The starting design was a 63-residue, three-helix minibinder, modelled against an archaeal non-canonical purine NTP pyrophosphatase.

Target sequence: MFHTGRTKIFLVTANKHKMEEMSRIMSEYGFHLEQKALDIPEPDLGTIENVAEHKARHAYEHLQVPVITEDTGVFFDAYNDFPGLFAKRVYLGIGFEGLLALIKAKENRSARFRTAVCYFDGKMAKVFSGELKGTLLDRLVSVAKDRLPYEKIFVPEGHEKALVDLPIEEKNRISHRSEATRKLAEWLLKNQG

Starting binder: QPPKTQREAFFAYARRKYGPGIEPALDFLYREFAADYGEAEEPSPDSDANFARFFRRVKRGRR

The end of the binder's first helix and the following loop lay against target Y79, N80, F82 and K106. On helix 2, binder F28 rested on target R89, V90, G93 and I94, while binder E32 formed a salt bridge with R89. Helix 3 reached target D44, L85 and F86. All structures and binding effects here were computed, and only experiments could confirm them. Each design below introduced swaps into the running best binder.

## Design 1: F28Y/R57K

Binder F28 sat on the target helix spanning R89 to I94, and binder R57 formed a salt bridge with target D44. The binder with F28Y/R57K was predicted to underperform the starting design badly, and was dropped. No reliable pose emerged. Tyrosine's hydroxyl may have suited the largely nonpolar patch poorly, but either swap could have been responsible.

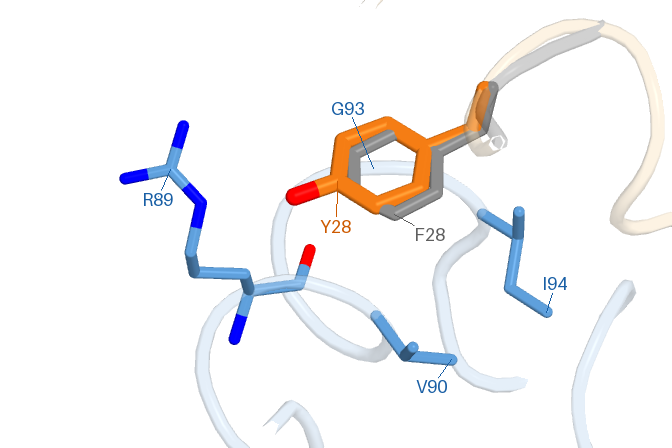
F28Y laid onto the earlier pose beside target R89, V90, G93 and I94, with the old side chain gray, the new one orange and target residues blue. Only one of the repeated predictions is pictured each time, with dashes for its possible hydrogen bonds; only those that persist from model to model count as bonds in the text.

## Design 2: P20I/R60Q

Binder P20, in the loop, had no consistent partner, while binder R60 lay near another positive charge, target K18. With the running best as the baseline, P20I/R60Q raised predicted affinity, and both swaps were kept.

I20 packed against target Y79 and F82, while Q60 touched target G46 and hydrogen-bonded to the L45 backbone. The pose shifted: binder Y18 left the two aromatic rings and G21 lost its hydrogen bond, but binder G19 reached target K106 and binder I22 met target A101 and L102. New hydrophobic packing and relief of repulsion could both have helped.

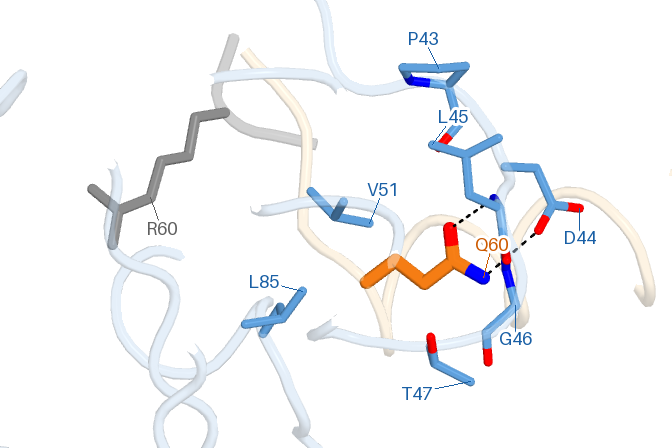
R60Q, with the old binder laid onto the new pose, near target P43 through T47, V51 and L85.

## Design 3: G19E/L29M

Binder G19 made a backbone hydrogen bond to target K106, and binder L29 leaned on target F82 and F86. The G19E/L29M variant was expected to bind much worse, and was discarded. It could not be placed with confidence. Losing glycine's flexibility or leucine's branched shape might have been the cause.

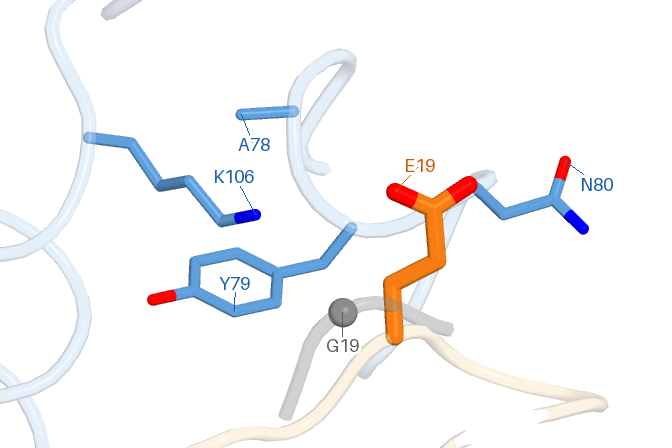
G19E with target A78, Y79, N80 and K106.

## Design 4: I22W/R62W

Binder I22 lay against target A101 and L102, whereas binder R62 only grazed target E42. The predicted affinity of I22W/R62W was severely compromised, so the running best stood.

In a shifted pose, W22 lay on target G98 and A101, and W62 brushed target R89. Despite new contacts with target F82 and R89, binder F28, E32 and V58 all lost target F86. The added bulk may have levered the binder off that ring.

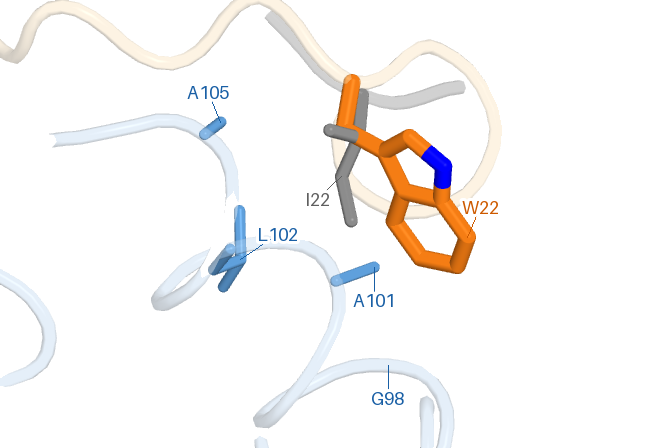
I22W with target G98, A101, L102 and A105.

## Design 5: P24M

Binder P24, early in helix 2, made glancing contact with target I94. In silico, the P24M variant's affinity was on par with the running best, and proline stayed. Methionine reached target I94 and E97, but the extra contact brought no evident gain, perhaps because ordering a flexible side chain has a cost.

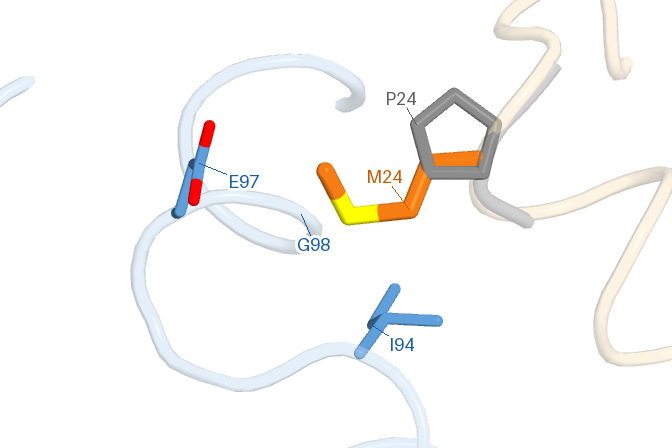
P24M with target I94, E97 and G98.

## Design 6: I22R/R56K

Binder I22 covered target A101 and L102, and binder R56 formed a salt bridge with target D44. The binder with I22R/R56K was predicted to fall far short of the running best, and was set aside. No dependable pose was found. Lysine preserved the charge at 56, so placing arginine against a hydrophobic patch seemed the likelier problem.

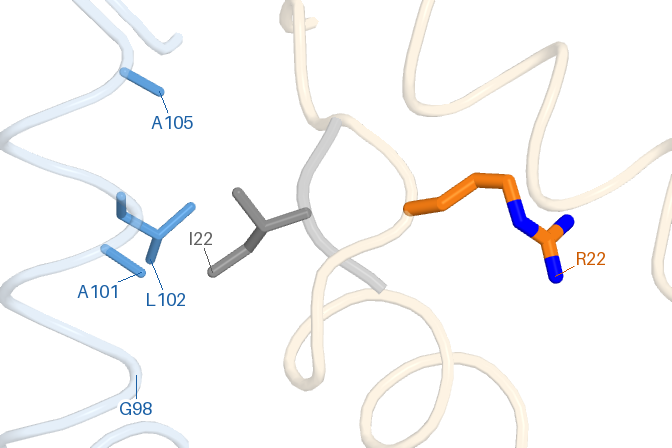
I22R laid onto the earlier pose beside target G98, A101, L102 and A105.

## Design 7: I20L

Binder I20 nestled against target Y79 and F82. Relative to the running best, I20L sharply lowered computed affinity, and isoleucine was retained. The variant's placement was uncertain. Leucine has the same size but branches farther from the backbone, which suggested that shape mattered here as well as hydrophobicity.

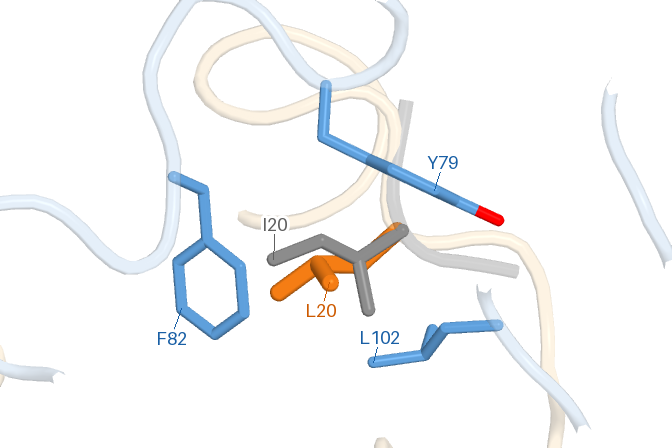
I20L with target Y79, F82 and L102.

## Design 8: A25V/K59I

Binder A25 scarcely reached target I94 and L102. Binder K59 touched target D81 and shared a backbone hydrogen bond with target L85. The A25V/K59I variant was expected to bind better, and became the running best.

V25 now packed against I94 and L102, while I59 kept lysine's contacts and added target F82. Both branched side chains plausibly filled hydrophobic space, although their contributions could not be separated.

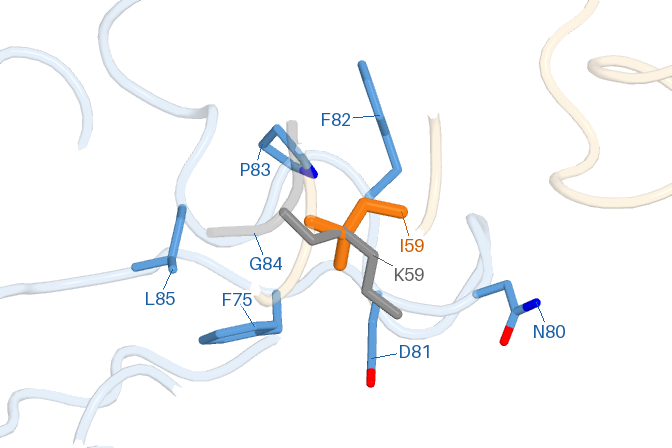
K59I with target F75 and N80 through L85.

## Design 9: E32D

Binder E32 lay along target F86 and R89, pairing with the arginine's charge. Modelled affinity for E32D was heavily compromised, so glutamate stayed. D32 kept the salt bridge but lost the packing, and binder F28 also lost target F86. Charge alone was apparently insufficient without the reach of glutamate's extra methylene.

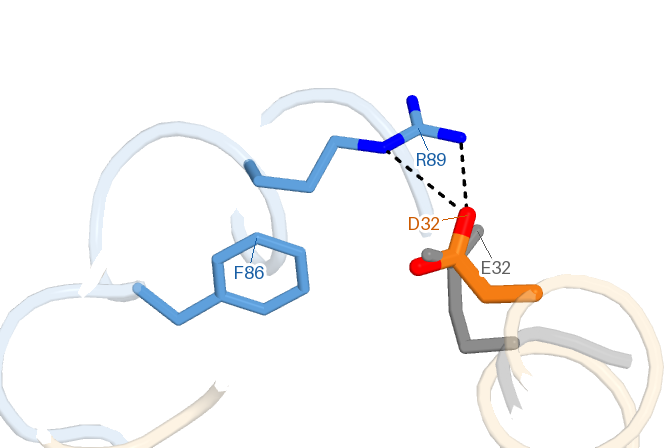
E32D with target F86 and R89.

## Design 10: F28M

Binder F28 spanned target F86, R89, V90, G93 and I94. In silico, the F28M variant's affinity declined steeply relative to the running best, and the swap was dropped. M28 held V90, G93 and I94 but missed F86 and R89, and new contacts from binder V58, Q60 and R62 did not compensate. A flat ring probably covered this helix face better than a thin chain.

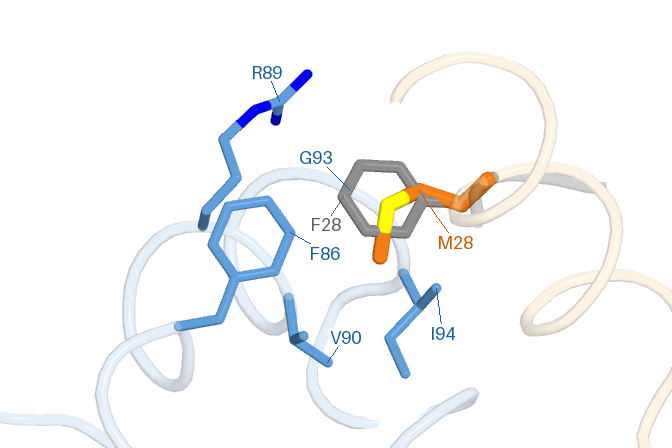
F28M with target F86, R89, V90, G93 and I94.

## Design 11: F28H/E32D

Binder F28 and E32, a helical turn apart, both touched target F86 and R89. The binder with F28H/E32D was predicted to trail the running best by a wide margin, and was not kept. It had no trustworthy pose. E32D had already been costly alone, so any further penalty from the smaller, more polar histidine was unclear.

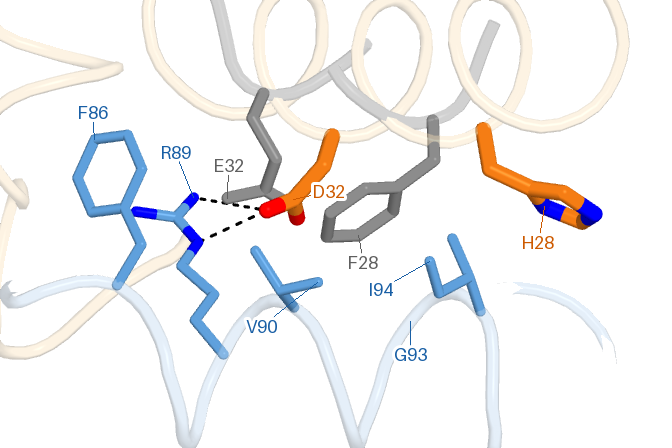
F28H/E32D with target F86, R89, V90, G93 and I94.

## Design 12: I22T/E32Q

Binder I22 rested on target A101 and L102, while binder E32 engaged target F86 and R89. Against the running best, I22T/E32Q lowered predicted affinity, and neither swap was carried forward. T22 only skimmed its patch, and Q32 kept F86 but lost R89, salt bridge included. Poorer hydrophobic contact and the missing charge could each have contributed.

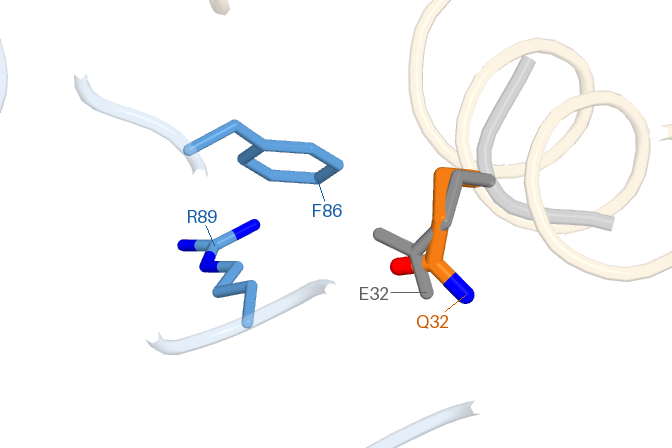
E32Q with target F86 and R89.

## Design 13: E32I/R57H

Binder E32 supplied the salt bridge to target R89, and binder R57 leaned on target D44. The E32I/R57H variant was expected to bind worse, leaving the running best in place.

I32 still touched target F86 and R89, while H57 added a hydrogen bond to D44. Binder V58 and Q60 gained contacts, but binder F28 lost F86. The missing salt bridge may have outweighed the gains.

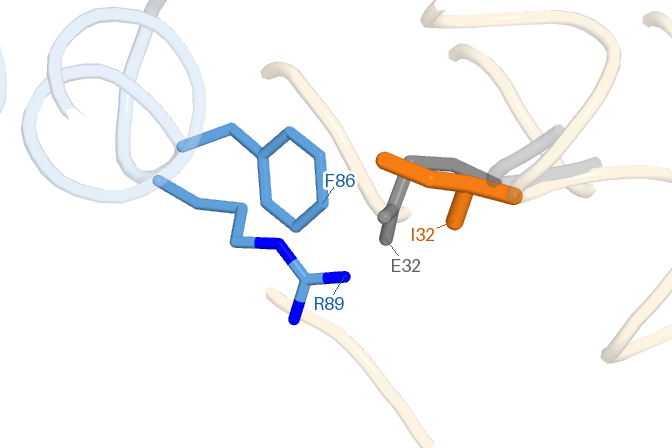
E32I with target F86 and R89.

## Design 14: F54W

Binder F54, on helix 3, had originally touched target F86 but had no stable contact in the running best. Predicted affinity for F54W was improved, making it the new running best. W54 reached F86, although binder F28 lost touch with that ring. The larger indole probably closed a gap that phenylalanine could not.

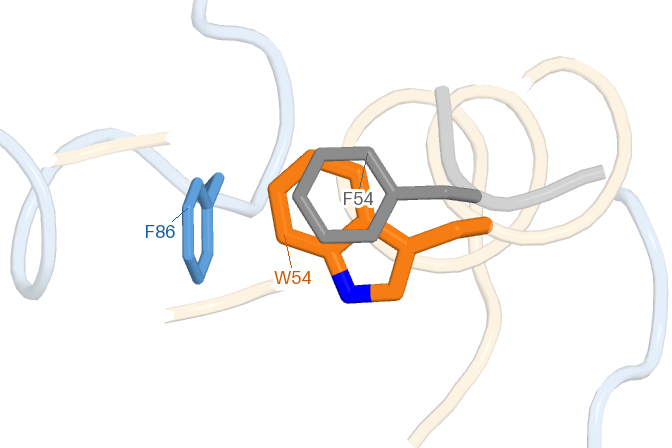
F54W with target F86.

## Design 15: L29F/E32F

Binder L29 touched target F82 and F86, and binder E32 touched target F86 and R89. In silico, the L29F/E32F variant's affinity fell far below the running best, and it was discarded. No convincing pose emerged. The new rings may have crowded F86, and E32F also removed the charge that paired with R89.

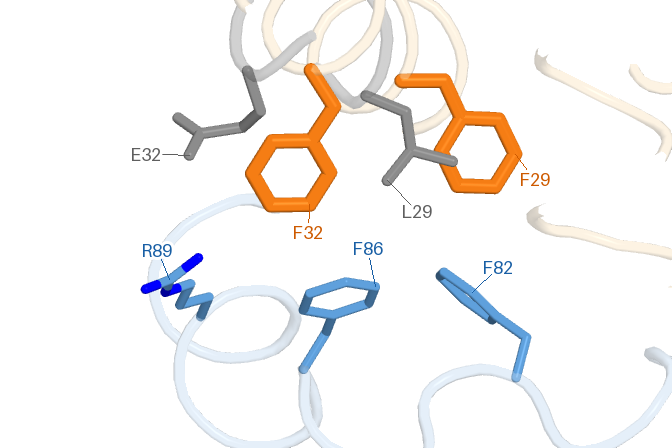
L29F/E32F with target F82, F86 and R89.

## Design 16: I22V/V58A

Binder I22 sat on target A101 and L102. Binder V58 packed against target F86 and shared a backbone hydrogen bond with it. The binder with I22V/V58A was predicted to roughly match the running best, and was not adopted. Both smaller residues preserved those contacts, suggesting that these positions tolerated modest nonpolar trimming.

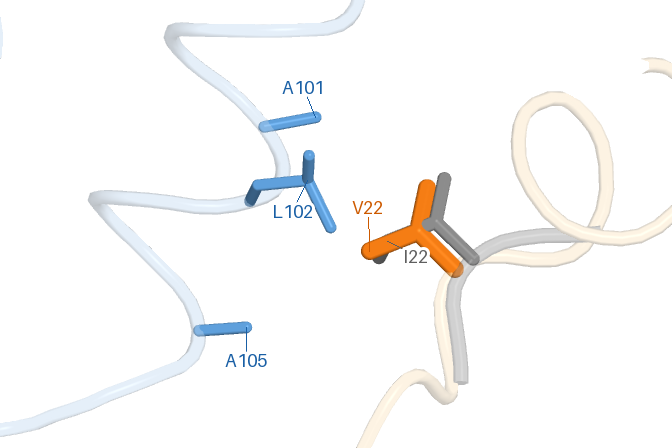
I22V with target A101, L102 and A105.

## Design 17: G19A

Binder G19 met target K106 through a backbone hydrogen bond. G19A kept computed affinity near the running best's level, and glycine stayed. A19 made the same bond, so glycine appeared dispensable. The earlier G19E/L29M loss therefore more likely reflected the glutamate or the methionine itself.

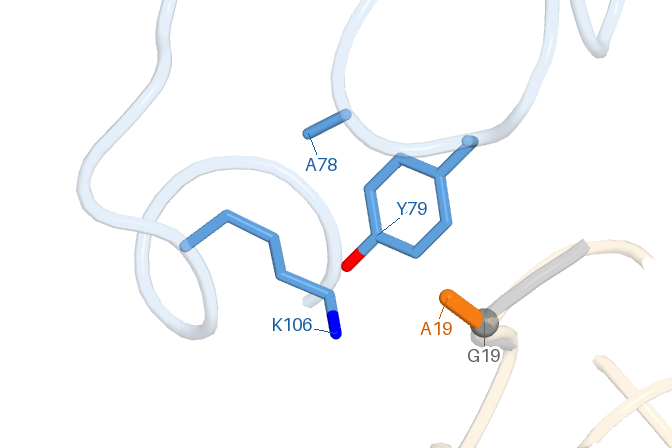
G19A with target A78, Y79 and K106.

## Design 18: E32L/R63E

Binder E32 touched target F86 and paired with R89, while the binder's terminal R63 shared a backbone hydrogen bond with target E42. The E32L/R63E variant was expected to bind worse, and was dropped. L32 retained the packing without the salt bridge, and E63 had no lasting contact. The lost charge pair, or repulsion between E63 and target E42, could have explained the decline.

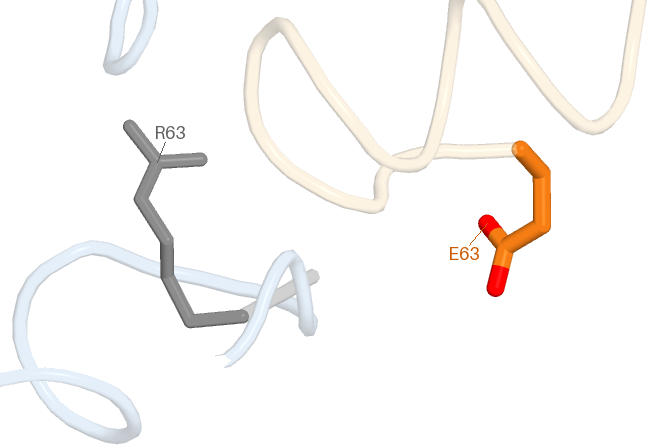
R63E, with the old binder laid onto the new pose and no target residue near enough to draw.

## What this target wanted

The overall best was design 14, carrying P20I/A25V/F54W/K59I/R60Q. It had a confidently modelled interface and was predicted to bind far better than the starting design.

Final binder: QPPKTQREAFFAYARRKYGIGIEPVLDFLYREFAADYGEAEEPSPDSDANFARWFRRVIQGRR

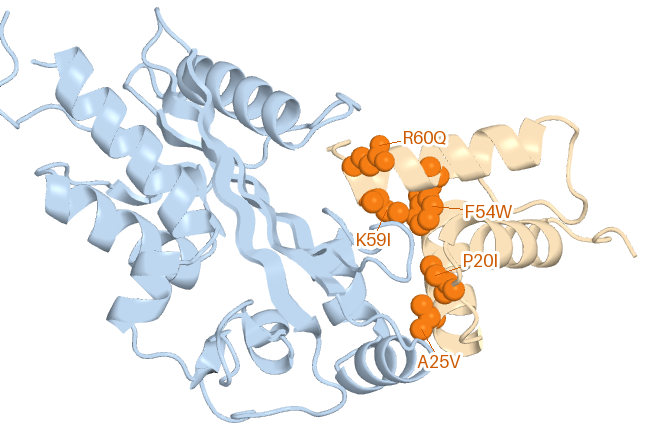
The whole final complex, with the target pale blue, the binder pale orange and side chains that differ from the start as orange spheres.

The predictions favored branched hydrophobic side chains on the target's nonpolar patches: isoleucine at binder position 20 against target Y79 and F82, isoleucine or valine at 22 against A101 and L102, valine at 25 against I94 and L102, and isoleucine at 59 against D81, F82 and P83. Binder Q60 arrived with I20 but had no steady contact in the final model, so its value remained uncertain.

Around target F86 and R89, the favored binder had phenylalanine at 28, leucine at 29, tryptophan at 54 and glutamate at 32, which offered both reach and negative charge. Backbone hydrogen bonds tied binder positions 58 and 59 to target F86 and L85.

The predictions argued directly against leucine at binder position 20, methionine at 28 and aspartate at 32. With less certainty, because the swaps came in pairs, they also discouraged bulky, polar or charged residues at 22, polar rings at 28 and uncharged residues at 32.